# Designing a minibinder against MepM/NlpD

The target is murein DD-endopeptidase MepM/murein hydrolase activator NlpD from Streptosporangiaceae.

Target sequence: MIRASLALLLALAPSPEAVTWQWPLTDHGVVRRFLPPPAPWLSGHRGVDLRASPGTAVHAAGPGTIGYADQLAGRGVVTVHHPNGLRTTYLPVLPSVRRGQHVTTGTPLGTLQSLNPPHCPQHCLHWGLLRERRYLDPLLLTGAGLVRLLPHWP

Starting binder: QPEEYEMTEEDEELGFEALFKIAKLSPEKREKFRKAFPKLDEVIRDEFWHFPKDEQIEIMKEILKKN

Computed backbone of the complex, before any changes:
């Protein structure tokens, strides 16, 4: 029997960290898209804003460990550290989890916090994705990011 | 348009200088914040620049108060 090529053997190897990704909200309405700023002090958006009302349950987009679950100047922030150097961020969230807690996809992280003034003109969840200190479009996780090359963009 | 964004040390320093001017920080507090910022939780360091300037000032003041 001819031994499978090295490339075929790699193709048969299981993915070590296959992760099922989900939206952090049941409503997938995107109200502000990812738009990396040209400079750190200029306008831009390092994540996406999803339509949500205060008190809406916010869920982990994938499995991992809570890296942060506290307030920054009255604004609740939750992070989840995932396999493969990925991290997701959820704000503003009144946390129901603690740093070091293990979570799975869909685990409740807390509820959308009511801020005054709100983070966006209508209330929203800011959802961020990082890999090794690089900001990425979190819609890549759910397959929505790359399909937005169509003409309805400005 | 890039699908990703990395903040360099130069970008960060320019951002601090703009923020310090807006907040009218003393040279002593500027130095204190520059020393404290790299020691912060990685989430705080990564998400700091996402906040509006007024919120950045509030967070900066909280960091200075703790340190």
């Amino acid at each position: 029997m001819i031994r499978a090529s090295l490339a075929l053997l790699l193709a048969l190897a299981p993915s070590p960290e296959a992760v099922t990704w989900q939206w952090p909200l049941t409503d997938h309405g995107v109200v502000r898209r990812f738009l990396p700023p040209p400079a750190p002090w200029l306008s831009g958006h390092r994540g996406v804003d999803l339509r949500a009302s205060p008190g809406t349950a916010v869920h982990a987009a994938g499995p991992g460990t809570i890296g942060y679950a506290d307030q920054l100047a009255g604004r609740g922030v939750v992070t989840v550290h995932h396999p493969n150097g990925l991290r997701t961020t959820y704000l503003p969230v009144l946390p129901s989890v603690r740093r070091g807690q293990h979570v799975t996809t869909g685990t409740p992280l807390g509820t959308l916090q009511s801020l005054n003034p709100p983070h966006c003109p209508q209330h929203c969840l800011h959802w961020g994705l990082l890999r090794e200190r690089r900001y990425l479009d979190p819609l890549l996780l759910t397959g929505a990011g790359l399909v937005r090359l169509l003409p309805h963009w400005p | 348009q890039p699908e990703e964004y990395e903040m360099t040390e130069e970008d960060e320093e320019l951002g601090f200088e703009a923020l310090f001017k807006i907040a009218k920080l003393s040279p002593e507090k500027r130095e204190k914040f520059r020393k404290a910022f790299p020691k912060l939780d990685e989430v705080i360091r990564d998400e700091f620049w996402h906040f509006p300037k007024d919120e950045q000032i509030e967070i900066m003041k909280e960091i200075l108060k703790k340190n």

All structures and outcomes here are computed rather than measured, and real binding may differ.

## Loops and helices facing the target's arginines

What does P52E do in a binder loop?

Result: The swap is predicted to be advantageous, and this candidate becomes the parent for further swaps. Proline has no steady partner, whereas glutamate forms a salt bridge with target Arg32, despite lying near the target's negatively charged Asp49.

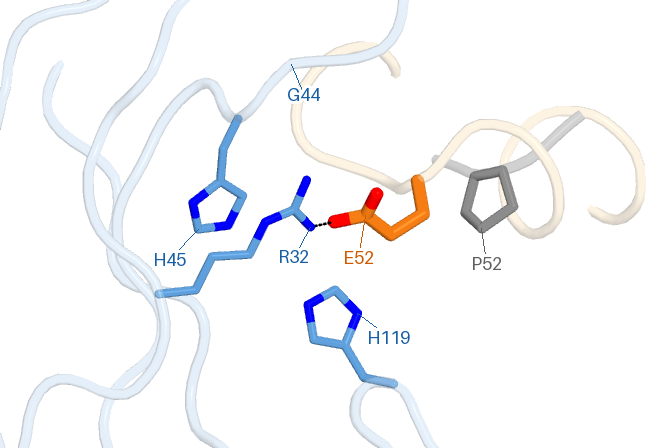
P52E, with the old side chain gray, the new one orange, and target Arg32, His45 and His119 blue. These views use one predicted model apiece and draw its polar contacts as dashes; the text counts only contacts that most of the models share.

What if one acid grows and another shrinks, through D41E and E58D?

Result: The pair is expected to help and is carried forward. Binder loop position 41 keeps its salt bridge to target Arg99. In helix 4, Asp58 packs and pairs with target Arg75, which Glu58 only grazes. Neither swap can be credited alone.

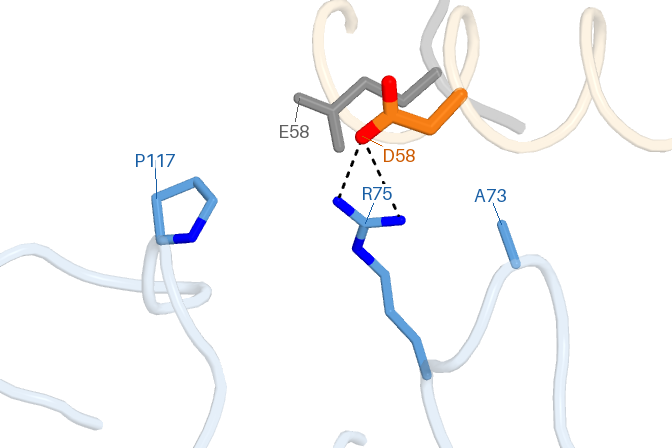
E58D beside target Ala73, Arg75 and Pro117.

How does the shorter acid of E52D fare?

Result: It is predicted to be damaging, so the parent keeps Glu52. Aspartate still bridges to target Arg32, leaving the setback unexplained by the contacts.

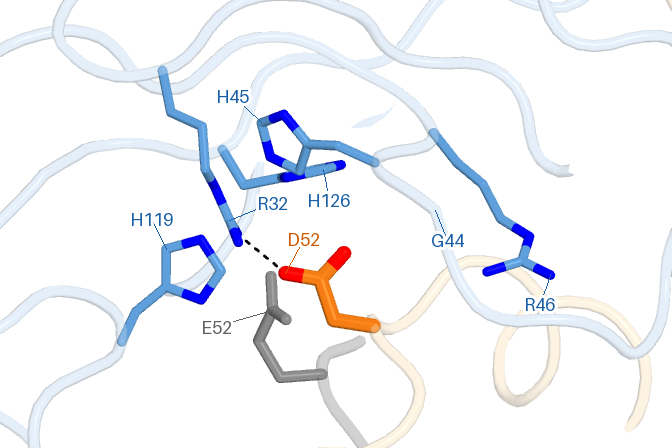
E52D near target Arg32, His45 and His119.

## The amino-terminal segment

Does E4A, in the binder's strand, make a difference?

Result: The swap is predicted to be tolerated, and the parent stays. Glutamate rests against target Leu136 while alanine only brushes it, suggesting that this packing contributes little.

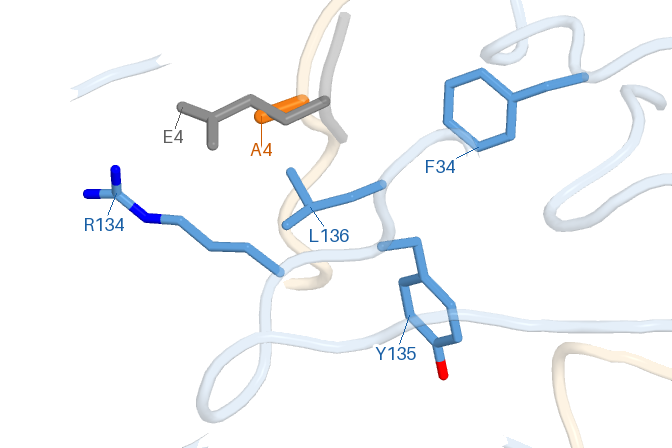
E4A alongside target Arg134, Tyr135 and Leu136.

What follows from combining P2L and D11A?

Result: This candidate is expected to hurt badly and is dropped. The parent's Pro2 lies against target Pro36, but leucine finds no lasting contact. In helix 1, Ala11 touches target Pro40 just as aspartate does. Losing proline's packing or rigidity may matter, though either swap could be responsible.

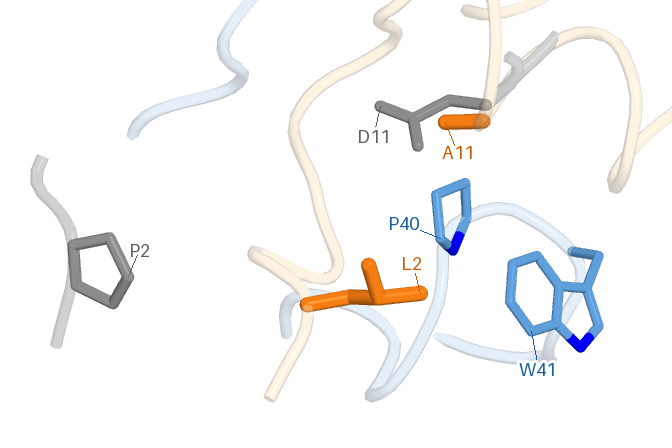
P2L and D11A near target Pro40 and Trp41, with the old binder laid onto the new pose.

## Around the target's Val77

What happens with F51Y in the loop and E55Q in helix 4?

Result: The pair is predicted to be severely damaging, and the parent stands. Tyrosine keeps phenylalanine's contacts with target Leu72, Arg75 and Leu91 but loses Val77. Glutamine retains a hydrogen bond to target His119 but gives up the Arg75 salt bridge. A hydroxyl among nonpolar residues and a missing charge are both plausible costs.

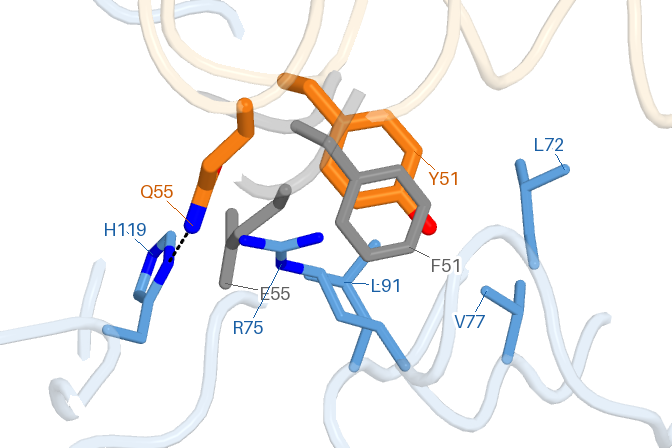
F51Y and E55Q with target Leu72, Arg75, Val77, Leu91 and His119.

How does helix 3 respond to E47A?

Result: Alanine is expected to help, giving a new parent. Glutamate packs against target Val77 and Thr79, hydrogen-bonds to Thr89 and bridges to Arg87, while alanine just skims Leu72 and Val77. Perhaps pulling a charge out of water costs more here than those bonds repay.

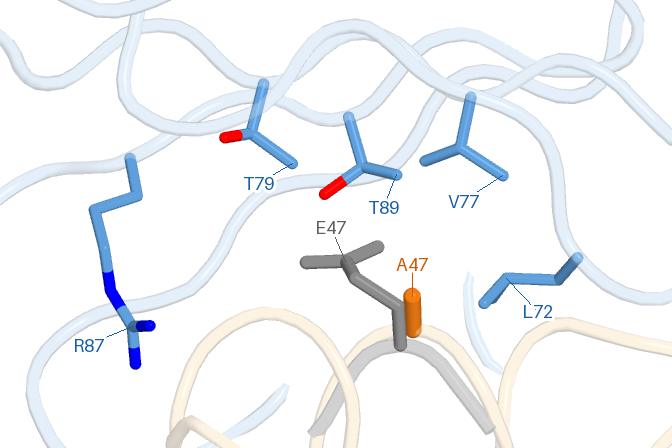
E47A among target Val77, Thr79, Arg87 and Thr89.

## From the target's Tyr135 to its histidines

What comes of Y5K in the strand with D46A in helix 3?

Result: Both together are predicted to be tolerated, without displacing the parent. Lysine loses tyrosine's packing with target Pro37, Arg46 and Tyr135, and alanine loses aspartate's contacts with target Arg87 and Leu130. Both positions keep hydrogen bonds from their backbones to Tyr135, which may matter more.

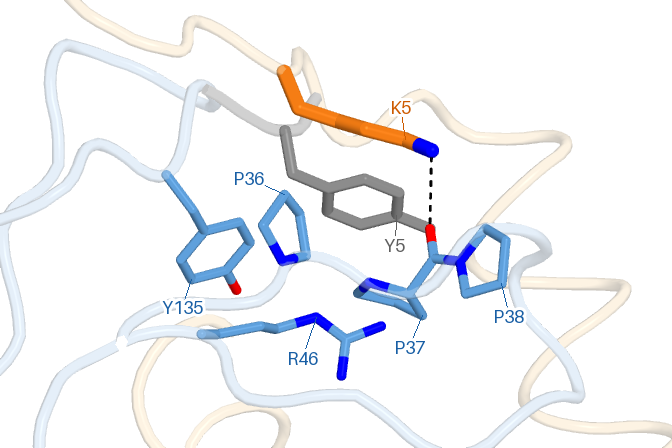
Y5K beside target Pro36, Pro37, Arg46 and Tyr135.

What if E12R and E52L replace two acids?

Result: Little change is expected, so the parent remains. In helix 1, a salt bridge to target Arg133 becomes a meeting of positive charges. Binder Leu52 trades the bridge to target Arg32 for packing against His119, which may compensate.

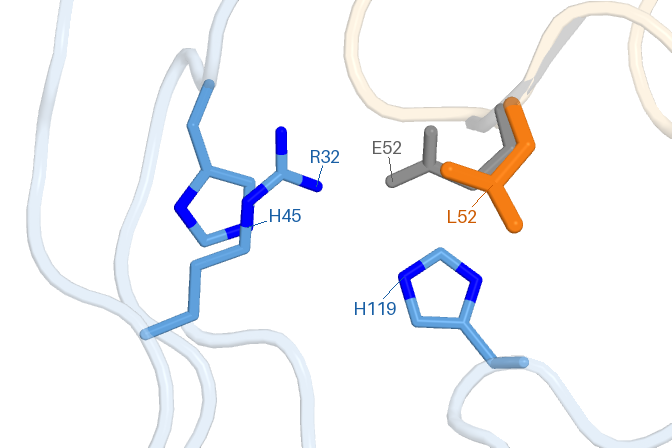
E52L near target Arg32, His45 and His119.

How does a flexible chain compare with a ring in F51M?

Result: Methionine is expected to hurt and is not kept. It touches target Arg75 and Leu91, as phenylalanine does, but reaches Leu72 instead of Val77. Tyrosine also misses Val77, suggesting that phenylalanine fits this patch especially well.

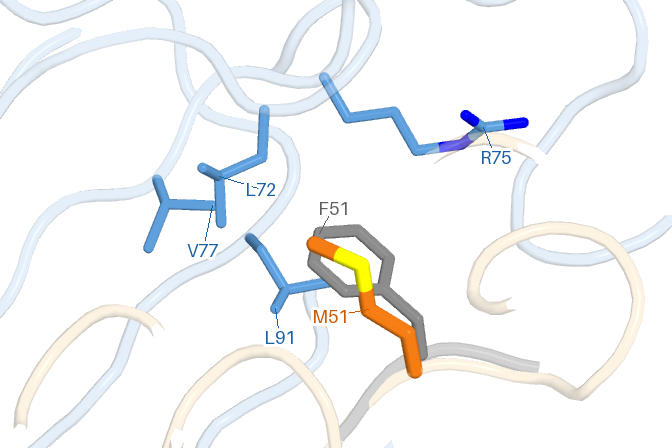
F51M against target Leu72, Arg75, Val77 and Leu91.

What do H50S and E52P do together?

Result: The candidate is predicted to be damaging and is set aside. The parent's His50, in helix 3, hydrogen-bonds to target His126 and also contacts Thr89, Gly128 and Tyr135. Serine merely rests against His126. Proline removes the bridge to target Arg32 and undoes an earlier gain, so serine's share is uncertain.

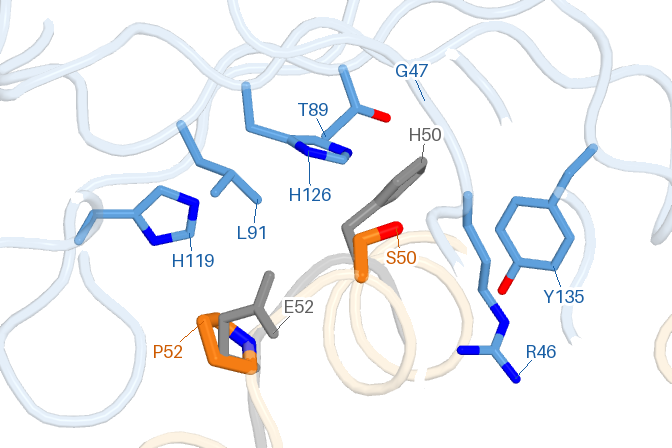
H50S and E52P with target Thr89, His119, His126 and Tyr135.

## Along helices 3 and 4

What is the effect of adding arginines through I44R and E55R?

Result: These swaps are expected to hurt greatly, and neither is retained. Binder Arg44 preserves isoleucine's contacts with target Tyr68 and Leu72, but brings charge to a largely nonpolar surface. Binder Arg55 loses target His119 and faces Arg75 with a like charge in place of a salt bridge. Either mismatch could contribute.

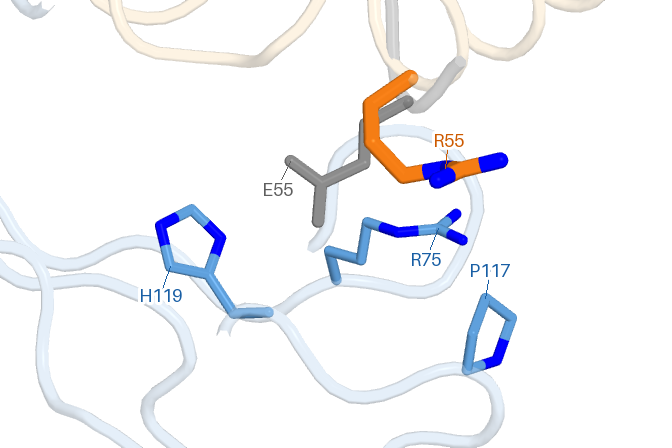
E55R near target Arg75, Pro117 and His119.

How do E41G and D58L compare with the parent?

Result: They are predicted to be tolerated but are not adopted. The salt bridges to target Arg99 and Arg75 disappear, and leucine settles against target Pro117. Those bridges may be dispensable, or the new packing may offset their loss.

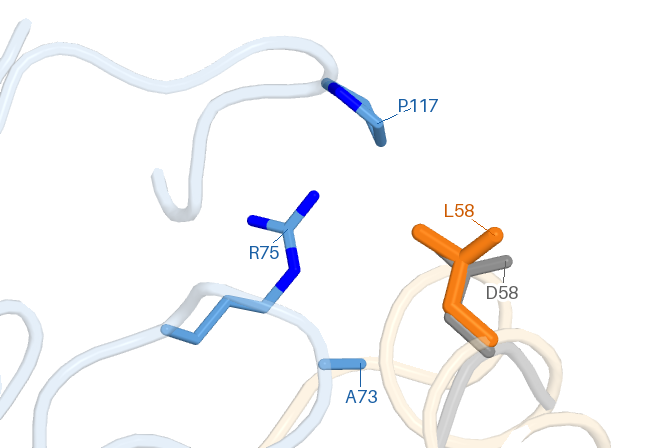
D58L beside target Ala73, Arg75 and Pro117.

And E41Q by itself?

Result: No real change is predicted, and the parent holds. Glutamine only grazes target Tyr68 and Arg99, implying that glutamate's bridge to Arg99 adds little.

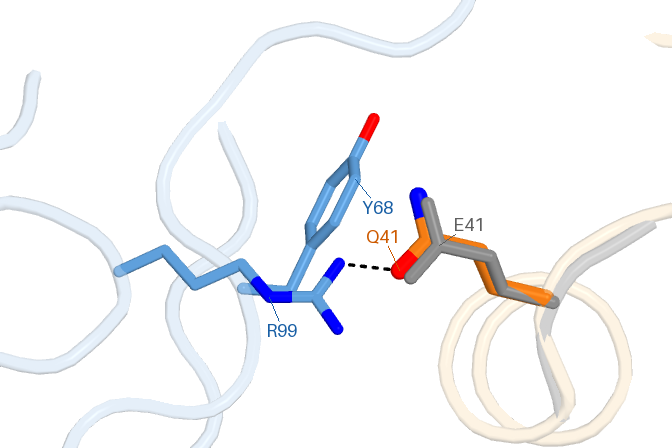
E41Q with target Tyr68 and Arg99.

Does side-chain length matter in E42D, on helix 3?

Result: Shortening is predicted to be tolerated, though the parent keeps glutamate. Aspartate scarcely reaches target Arg87, so the salt bridge lost there also looks optional.

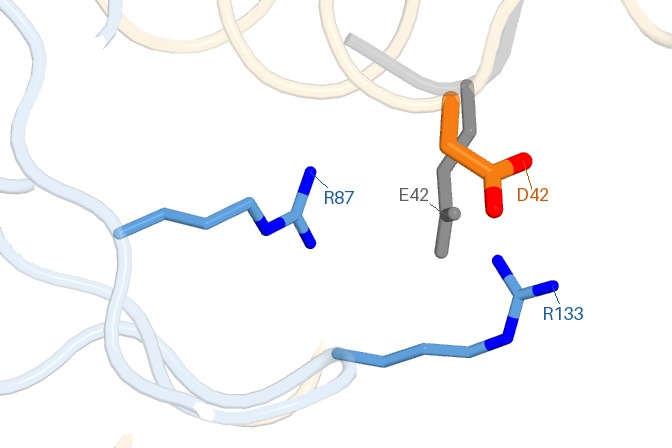
E42D near target Arg87 and Arg133.

What about K53Q in helix 4?

Result: It is expected neither to help nor to hurt, and lysine stays. Glutamine preserves the hydrogen bond to the backbone of target Trp41 and adds contact with Ser43. A neutral donor seems sufficient.

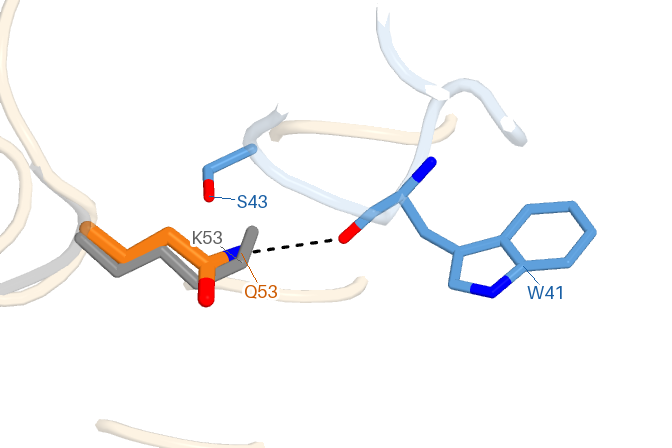
K53Q beside target Trp41 and Ser43.

What happens when E3Y, just before the strand, accompanies V43E in helix 3?

Result: The combination is predicted to be advantageous and is kept. Where binder Glu3 makes only glancing contacts, tyrosine lies against target Leu140 and forms a backbone-to-backbone hydrogen bond with Asp137. Binder Glu43 keeps valine's contact with target Tyr68, adds Gly67 and Thr79, and hydrogen-bonds to His81. Both extend the interface, and their contributions cannot be separated.

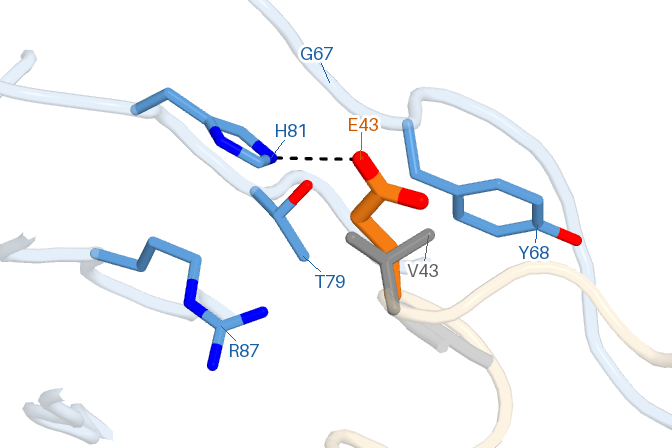
V43E among target Gly67, Tyr68, Thr79 and His81.

## The whole interface

That candidate is the best overall and is predicted to be far better than the starting binder. It carries E3Y, D41E, V43E, E47A, P52E and E58D.

Final binder: QPYEYEMTEEDEELGFEALFKIAKLSPEKREKFRKAFPKLEEEIRDAFWHFEKDEQIDIMKEILKKN

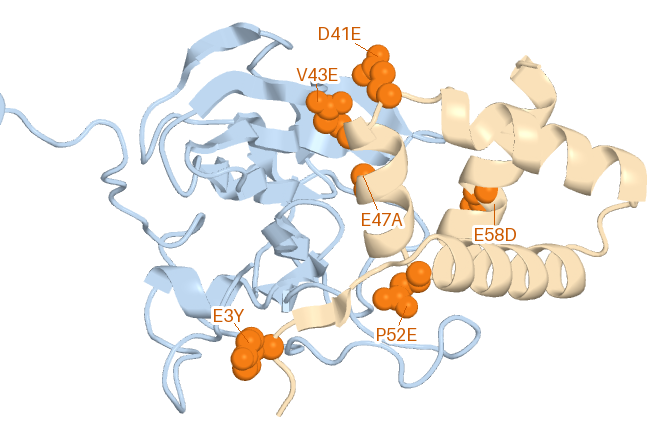
The final complex, with the target pale blue, the binder pale orange, and side chains that differ from the start as orange spheres.

The predictions favor phenylalanine at binder position 51, against target Val77 and Leu91, and a small, uncharged alanine at 47. At 52 they prefer glutamate to proline or aspartate, although leucine is tolerated alongside E12R.

Paired swaps give less certain support to the binder's Pro2, Tyr3, Glu43 and His50, a nonpolar Ile44, and an acid at 55 facing target Arg75. Backbone hydrogen bonds from the binder's amino-terminal segment to target Arg133, Tyr135 and Asp137 round out the modelled interface, while the side chains at binder positions 4, 41, 42 and 53 allow some variation.

The predictions argue against methionine at 51, and most strongly against three pairs: P2L with D11A, F51Y with E55Q, and I44R with E55R. Although this surface is rich in arginine, they favor well-placed acids and close nonpolar packing over simply adding salt bridges.